Student: What surface of the target, the putative nuclease HARBI1 from Trichonephila clavata, does this 86-residue minibinder cover?

The target sequence: MDDCFDFFLLEDLETLESIERRSVFIPEHRNNDLDELDEDDFRRRYRFYKGTIETLVELLRTKLDSATGRNHALTAAEKVLAAVRFFAFGNRQINVGDLHSISQPSTSRAITDVARALAELRPQYIDLPQTEDQRMQISQKFYREFGFPGVYGALDCSLIKILNPGGSLAETFRCRKGFFALNVQTVSDPDLSIRNIVVRWPGSTHDSTVFDHSYLRAHVETEVPSSYHLLGDSGYPLRSYLMTPFLNPVGAGQVRYNAAHARARNVIERQYGVWKKRFSCIDTPFRCSLETAQTVIVATAVLHNLALSLGDYEDEYSLPLQQDETMVNHSQEHGGIAKRNAIVANFFN

The starting binder: SVEIELYELEFDLENEDGELGTATVNIKITRDGEDVVVVVIVEYDVDNTSYSQLKNLGEEALEEIGLDPEELGDQLFFFFINRPDQ

A model of the two together, with the target as the first chain:
């Protein structure tokens, strides 16, 4: 059974008087919070400005409106509101069904339908720079803000908690910290936009393995000019396309390189902070199928980028740093070593 | 023994809006035995300048000092384009 859909069950209907029959929940009327709440109340409930949600409804309308009109079918707006409230609050005691006067099965379907519709927009909202001018613009912003040349993205992974998935492969999802998770890779630009996302790996998978087997790695290795690179922490191999810090810096130049590297790479930690603050559903354990969890993760990433594009910002919030010191013995690439040394000599000496 | 050659060339630059500026190309060639590393840094001072224009200036600078960009190969050739102030 998909556990995602029991996260707001009515746990307090326990008086025997209240349970002599479980009535079919038939909404008496449905209100549209877009029309009925003021902006402050709406933002508290949904974590977005009304304009953002109105844009989202229109963006998804054709994908969501194919539902039948029978049996009190939900409108596109009702589906979006139900899903956005789940994304914002996840497992935190909010009864989404009661807020929209809809049944729990209808709420569960609405969440899944909206998540799938958003995830289908991934290619339009989550992409690496597509032109050399776009790449140069990102690189210039990293350089201006942090003094690190040639950067067009900061790379890392985040463990996103799930329940035990069961079956013979369940233990592959147990991460080194002891809980079950997906190991999710993202790339952030300086504006905290998510430029790449990989959600298919179990929590026991090392970050470098996720990267090595990604289309991202193949793309940056073969299709991006050698002038540009991603930033990764010391858990990644040094490559001409992936700049990592010195483990034991020698001299002031390497110390300055590491300091600039750390400041520039911190955009990925800020991206995780904003993303997880706006979408509590990815910061608490998923109780649904792996497929649904992966879909919701991608959907929240798309919505994160959509909100940024509309100027709907979330305040930055410091998350506890997850200690992910995966010291994997990597062979160093000659071209990566030469490039890192050239960067030190020309920018940090 | 390590040998280092440094070149600095200046070019007039006109951006896509017709605004005039300057590009400075710094070339550093480091030779350590048979290992040769060429670093080209293009810095420019006017907004709205295309990547291809700046790349072509870097290549022109290499040709002016007697290097053929096509013969350098990608392995030990690093090209950077920066706007140092804003």
């Amino acid at each position: 059974m998909d556990d995602c859909f029991d996260f707001f069950l009515l746990e307090d209907l326990e008086t025997l008087e209240s349970i002599e029959r479980r009535s079919v929940f038939i909404p008496e009327h449905r209100n549209n919070d877009l029309d009925e709440l003021d902006e402050d109340d709406f933002r508290r409930r949904y974590r977005f400005y009304k304009g953002t949600i109105e844009t989202l409804v229109e963006l998804l309308r054709t994908k969501l409106d194919s539902a039948t009109g029978r049996n009190h079918a939900l409108t596109a707006a009702e589906k979006v509101l139900a899903a956005v409230r789940f994304f914002a609050f996840g497992n935190r005691q909010i009864n989404v069904g009661d807020l929209h006067s809809i049944s729990q099965p209808s709420t569960s379907r609405a969440i899944t339908d909206v998540a799938r519709a958003l995830a289908e927009l991934r290619p339009q909202y989550i992409d690496l720079p597509q032109t050399e001018d776009q790449r140069m613009q990102i690189s210039q912003k990293f350089y201006r803000e942090f003094g690190f040349p040639g950067v067009y993205g900061a790379l890392d992974c985040s463990l996103i908690k799930i329940l035990n998935p069961g079956g013979s492969l369940a233990e592959t999802f147990r991460c080194r910290k002891g809980f079950f998770a997906l190991n999710v890779q993202t790339v952030s630009d300086p504006d905290l936009s998510i430029r790449n996302i990989v959600v298919r790996w179990p929590g026991s998978t090392h970050d470098s393995t996720v990267f090595d087997h990604s289309y991202l790695r193949a793309h940056v290795e073969t299709e991006v000019p050698s002038s540009y690179h991603l930033l990764g922490d010391s858990g990644y191999p040094l490559r001409s396309y992936l700049m990592t810090p010195f483990l034991n810096p020698v001299g002031a130049g390497q110390v300055r390189y590491n300091a600039a590297h750390a400041r520039a790479r911190n955009v990925i930690e800020r991206q995780y902070g904003v993303w997880k603050k706006r979408f509590s559903c990815i910061d608490t354990p998923f109780r649904c199928s792996l497929e649904t969890a992966q879909t919701v993760i991608v959907a929240t990433a798309v919505l994160h980028n959509l909100a940024l594009s509309l100027g709907d910002y979330e305040d930055e919030y410091s998350l506890p740093l997850q200690q992910d010191e995966t010291m994997v013995n990597h062979s160093q690439e000659h071209g990566g070593i030469a490039k890192r040394n050239a960067i030190v000599a020309n920018f940090f000496n | 023994s390590v040998e280092i050659e440094l070149y600095e060339l200046e070019f007039d630059l006109e951006n896509e809006d017709g605004e005039l500026g300057t590009a400075t190309v710094n070339i550093k060639i480091t030779r350590d035995g048979e290992d040769v590393v060429v670093v080209v840094i293009v810095e420019y001072d006017v907004d709205n300048t295309s990547y291809s224009q700046l790349k072509n200036l870097g290549e022109e600078a290499l040709e002016e000092i007697g290097l053929d960009p096509e013969e350098l190969g990608d392995q030990l050739f690093f090209f950077f384009i920066n706007r140092p102030d804003q």

Tutor: It covers a patch of helices and loops where nonpolar Met136, Pro149 and Phe347 lie among polar residues such as Gln140 and Ser227. The binder meets it with strands 3 and 4 and helix 1. Residues we name with numbers above 100 are the target's, and the rest are the binder's. All structures and binding effects here come from computation, not measurement.

Student: With the starting binder as the working design, what does Leu54Ile + Pro84Ala do?

Tutor: It is predicted to impair binding greatly. Leu54 in helix 1 rests against target Met136, while Pro84 in a loop only grazes Tyr143. Isoleucine branches close to the backbone and may fit poorly, but the variant cannot be placed reliably, and either mutation could be responsible.

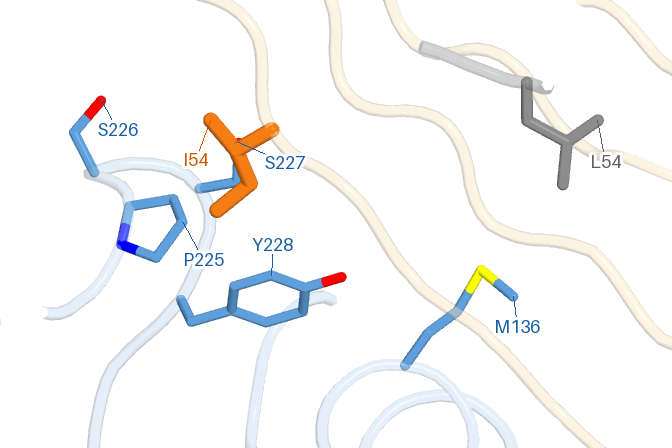
Leu54Ile is overlaid on the earlier pose near target Met136 and Tyr228, with the old side chain gray, the new one orange and target residues blue. Dashes in these pictures mark polar contacts in a single prediction; a bond that most other predictions lack is treated as absent in the text.

Student: What about Tyr51Leu + Leu54Pro?

Tutor: That gives a predicted loss. Tyr51 in helix 1 lies against target Glu132, Asp133, Met136 and Tyr228, with a backbone hydrogen bond to Asp133. Leucine keeps only the packing with Asp133 and Met136, Pro54 loses hold of Met136, and the binder shifts. Proline, lacking a backbone NH, may also disturb the helix.

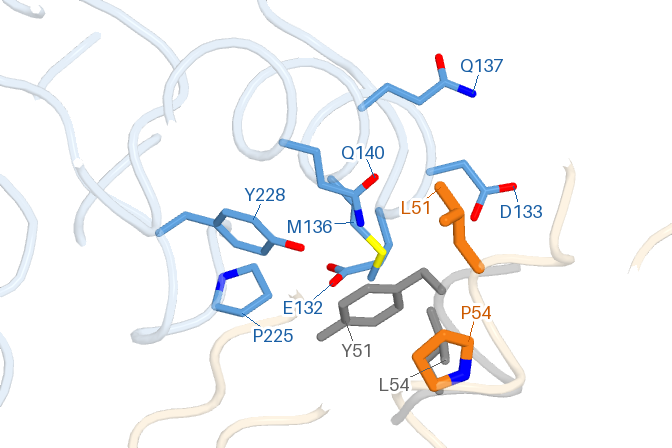
Tyr51Leu + Leu54Pro appears with target Glu132, Asp133, Met136 and Tyr228.

Student: How does Ser50Phe + Phe79Leu fare?

Tutor: A large loss is predicted. Loop residue Ser50 brushes target Asp133 and Met136, and Phe79 in strand 4 makes a backbone hydrogen bond to Ser227. Leucine could make that bond too, and without a dependable model of the new complex the cause stays open.

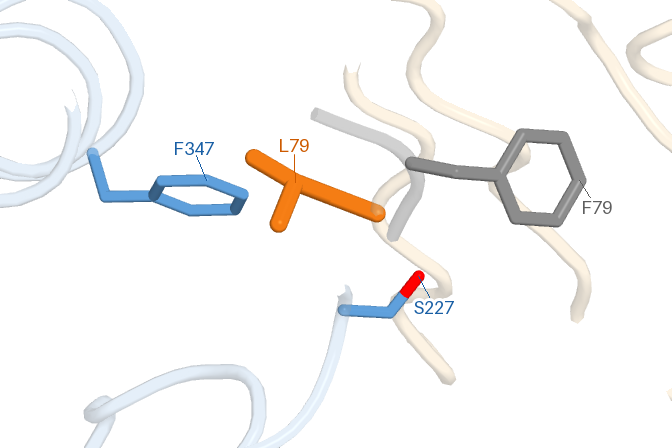
Phe79Leu is overlaid on the earlier pose beside target Ser227 and Phe347.

Student: And Val39Glu + Leu54Arg + Phe79Arg + Phe80Glu?

Tutor: This is predicted to impair binding severely, leaving no trustworthy placement. In the working design, Val39 in strand 3 meets target Asn346, Leu54 meets Met136, and Phe80 nestles against Pro149, Ile343 and Phe347. All four mutations introduce charges, which are probably costly to pull out of water onto this largely nonpolar surface.

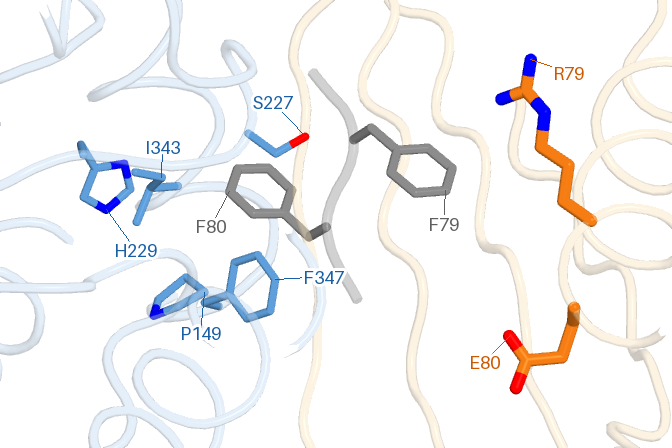
Phe80Glu + Phe79Arg is overlaid on the earlier pose near target Pro149, Ser227, Ile343 and Phe347.

Student: What happens with Ile41Glu + Tyr44Gln + Leu76Phe + Phe79Leu?

Tutor: The predicted loss is large, and the binder's position becomes uncertain. Ile41 in strand 3 normally sits against target Asn346 and Phe347, whereas Tyr44 and Leu76 make only glancing contact. A carboxylate beside Phe347 is a plausible problem, though this trial does not isolate it.

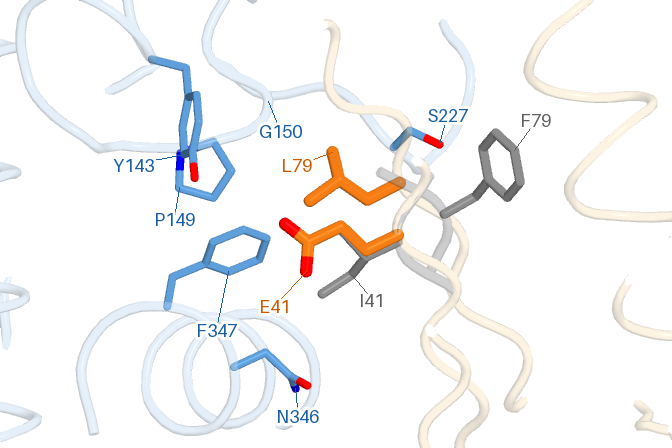
Phe79Leu + Ile41Glu is overlaid on the earlier pose near target Ser227, Asn346 and Phe347.

Student: What does Leu13Ile + Phe77Leu do?

Tutor: It is predicted to improve binding and becomes the working design. Position 13 in strand 1 has no lasting target contact either way, and position 77 in strand 4 skims Ser226 before and after. The contacts do not explain the gain.

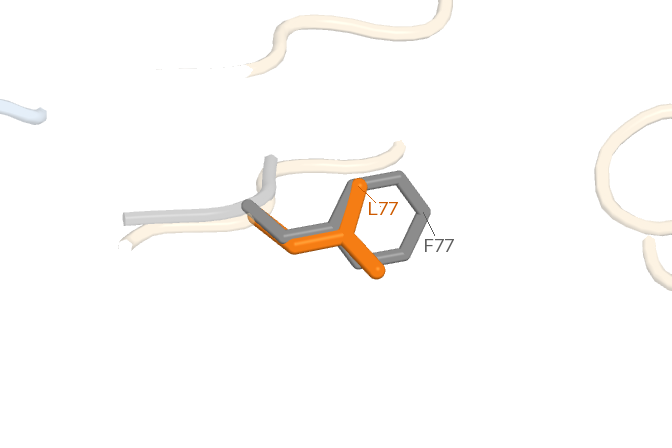
Phe77Leu is shown with no target residue close enough to draw.

Student: What about Leu54His + Leu77Asn?

Tutor: The pair brings a large predicted loss, with no reliable bound arrangement. Leu54 had covered target Met136, and Leu77 had lightly touched Ser226. Polar replacements may weaken nonpolar packing, either against the target or within the binder.

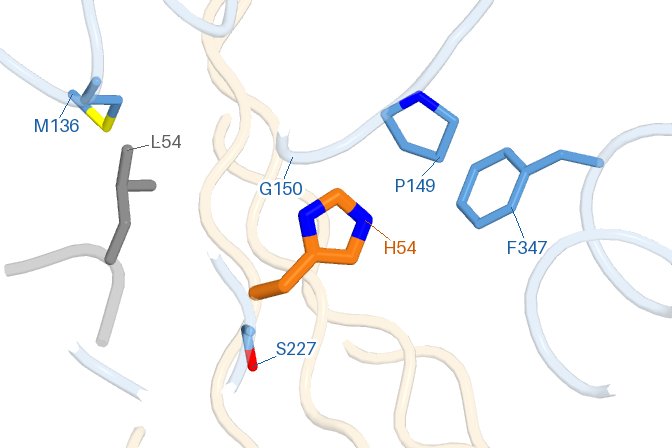
Leu54His is overlaid on the earlier pose near target Met136, Pro149 and Phe347.

Student: And Leu77Ile + Phe79Arg?

Tutor: That is predicted to impair binding sharply. These strand 4 residues lie by target Ser226 and Ser227, where Phe79 forms its backbone hydrogen bond. The variant has no convincing placement, so I can only infer that charge, or the missing ring, is unwelcome at 79.

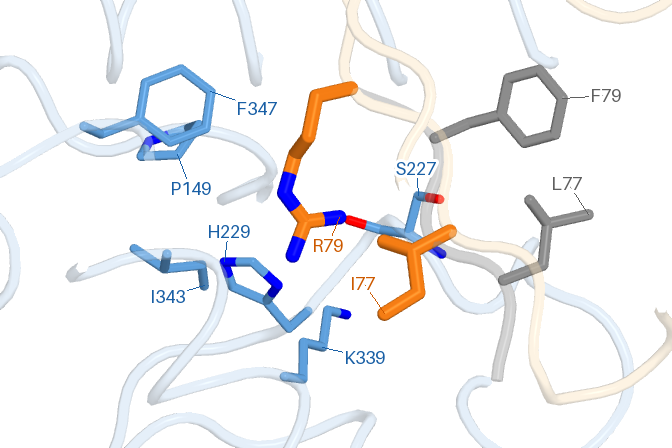
Phe79Arg + Leu77Ile is overlaid on the earlier pose near target Pro149, Ser227, Lys339 and Phe347.

Student: How does Glu16Gln + Phe78Ile fare?

Tutor: It yields a predicted gain, and both mutations join the working design. Loop position 16 makes no steady contact before or after. Phe78 had leaned on target Ala338 and Lys339, but the binder shifts, and Ile78 takes over the backbone hydrogen bond to Ser227 from Phe79. Leu76 gains a backbone bond to Ser226, and Leu77 settles against Ser226 and Lys339, while Tyr51 leaves Tyr228 and Phe80 leaves Pro149. Isoleucine suits strands and may encourage this realignment, though its effect is not isolated.

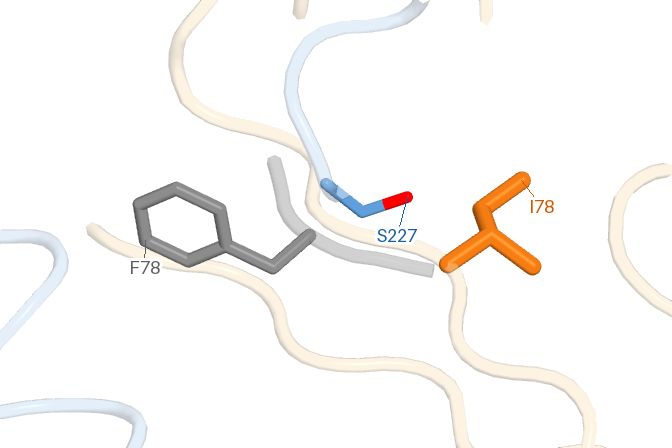
Phe78Ile appears beside target Ser227, with the old binder overlaid on the new pose.

Student: What happens with Ile78Thr + Phe79His + Ile81Leu + Asn82Gly?

Tutor: A heavy loss is predicted. In the realigned strand, Phe79 lies against target Pro149, Gly150, Ser227 and Phe347, and Ile81 against Tyr143 and Phe347. His79 loses Gly150, Leu81 loses Phe347, and Gly82 drops a backbone bond to Gln140, although Thr78 keeps its bond to Ser227. Thinner packing and a more flexible strand probably outweigh new contacts from Lys28 and Val37.

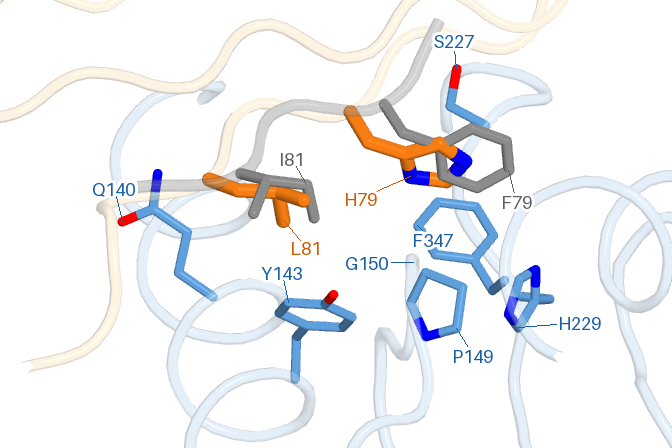
Phe79His + Ile81Leu appears with target Tyr143, Pro149, Gly150 and Phe347.

Student: What about Ile41Thr + Ile78Asp?

Tutor: It is predicted to impair binding greatly, and no dependable complex emerges. Ile41 had pressed on target Phe347, and Ile78 had bonded to Ser227 through its backbone. Threonine offers less nonpolar surface and aspartate is a poor strand former, so either could contribute.

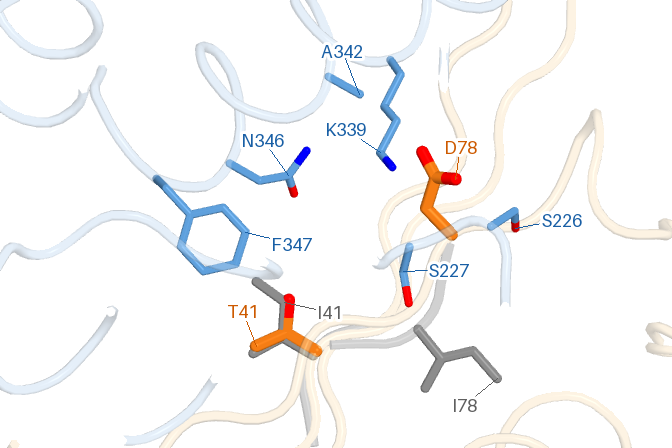
Ile78Asp + Ile41Thr is overlaid on the earlier pose near target Ser227, Lys339 and Phe347.

Student: And Ile41Thr + Thr49Tyr + Ile78Thr + Ile81His?

Tutor: The result is a large predicted loss. Thr41 only grazes target Phe347, and His81 keeps Tyr143 but loses Phe347. Thr78 retains its backbone bond, Tyr49 in the loop merely brushes Met136, and Asn82 loses its bond to Gln140. Lys28 and Val37 gain contacts, but these apparently cannot compensate for losses such as the uncovering of Phe347.

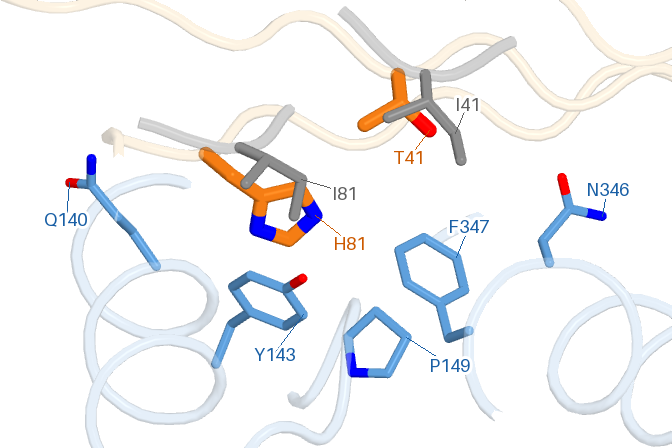
Ile81His + Ile41Thr appears with target Gln140, Tyr143 and Phe347.

Student: What does Val37Gln + Asp45Asn do?

Tutor: It is predicted to impair binding. Gln37 in strand 3 reaches target Ala342, which valine scarcely touched, and loop position 45 stays without steady contact. However, Leu76 loses its backbone bond to Ser226 and Leu77 its packing there, which may cost more than glutamine adds.

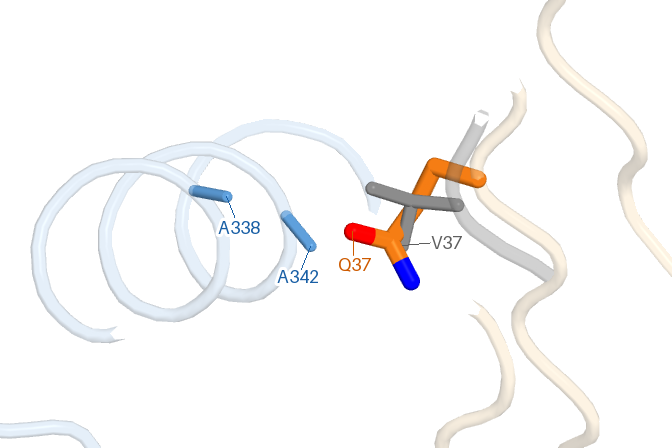
Val37Gln appears with target Ala338 and Ala342.

Student: How does Asp35Thr + Asn82Asp fare?

Tutor: Predicted binding is essentially unchanged. Position 35 in strand 3 stays at the fringe. Asp82 trades the backbone bond to target Gln140 for packing there and a salt bridge with Arg144, while Ile81 loses Phe347. These changes may cancel, and the working design stays as it is.

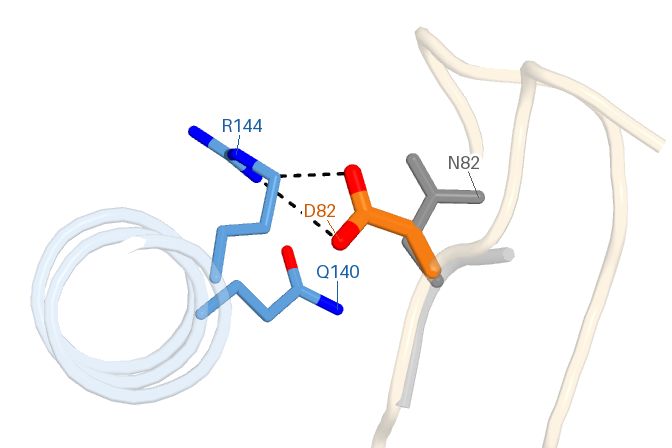
Asn82Asp appears with target Gln140 and Arg144.

Student: What about Ile78Gln + Asn82Val?

Tutor: Here the prediction is a loss. Gln78 rests against target Lys339 and Ala342, and Val82 against Tyr143 and Phe347, but the backbone bonds to Ser227 and Gln140 disappear. The shifted binder gains a hydrogen bond from Gln16 to Asp133 yet loses Leu76's bond to Ser226. The new contacts seem a poor substitute for anchoring the strand.

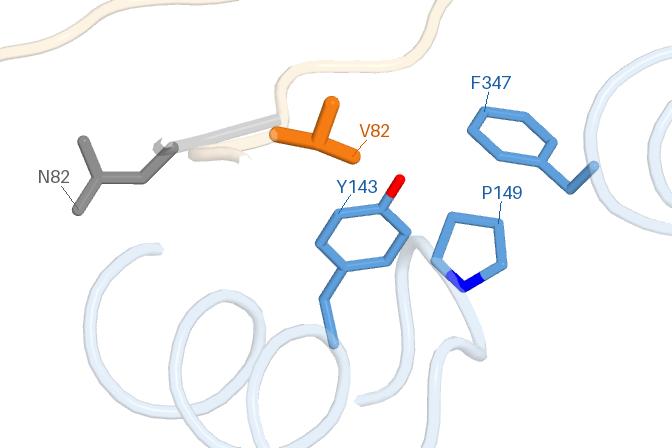
Asn82Val appears with target Tyr143, Pro149 and Phe347, with the old binder overlaid on the new pose.

Student: And Val37Gln + Asp45Asn + Thr49Val + Asn82Phe?

Tutor: This set is predicted to improve binding and is carried forward. Gln37 again meets target Ala342, Asn45 has no steady contact, Val49 just touches Met136, and Phe82 preserves the backbone bond to Gln140. Since the first two mutations alone give a predicted loss, Thr49Val, Asn82Phe or both appear to make the difference. Their contacts do not show why.

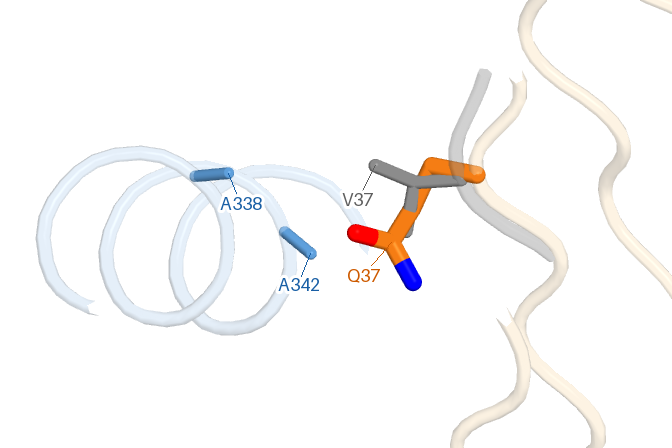
Val37Gln appears with target Ala338 and Ala342.

Student: Which design is best overall?

Tutor: That one, with a large predicted gain over the start. It carries Leu13Ile + Glu16Gln + Val37Gln + Asp45Asn + Thr49Val + Phe77Leu + Phe78Ile + Asn82Phe, and its interface is modelled with confidence.

Its sequence: SVEIELYELEFDIENQDGELGTATVNIKITRDGEDVQVVVIVEYNVDNVSYSQLKNLGEEALEEIGLDPEELGDQLLIFFIFRPDQ

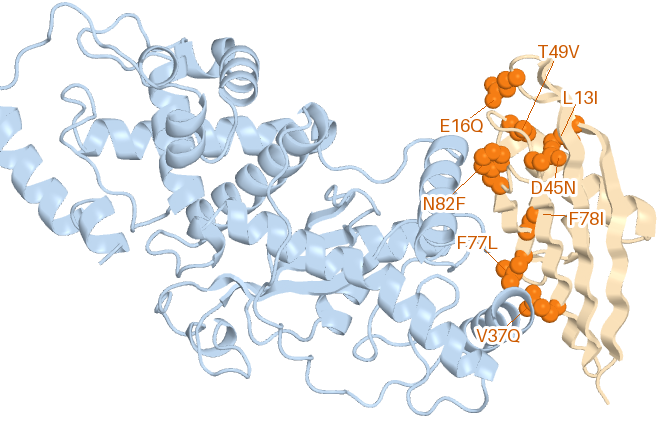
The whole final complex shows the target in pale blue and the binder in pale orange, with side chains that differ from the start as orange spheres.

Student: So what does this target want from a binder?

Tutor: The predictions favor a strand 4 anchored by backbone hydrogen bonds, from Leu76 to target Ser226, Ile78 to Ser227, and Phe80 and Phe82 to Gln140. Side chains there seem to do best when they preserve that alignment, as isoleucine at 78 and phenylalanine at 82 do.

They also favor nonpolar cover for target Phe347, supplied by aliphatic Ile41 and Ile81 and by the ring of Phe79, which also covers Pro149. Aromatic Tyr51 and Phe80 join Leu54 around Met136, and Leu77 lies against Ser226 and Lys339. Tyr44 and Arg83 add hydrogen bonds to Gln140 and Tyr143, respectively.

The predictions disfavor charged or polar replacements at binder positions 41, 54, 79 and 81, proline in helix 1, and extra packing bought at the expense of the strand's backbone bonds. Because every trial combines mutations, these preferences at single positions remain inferences.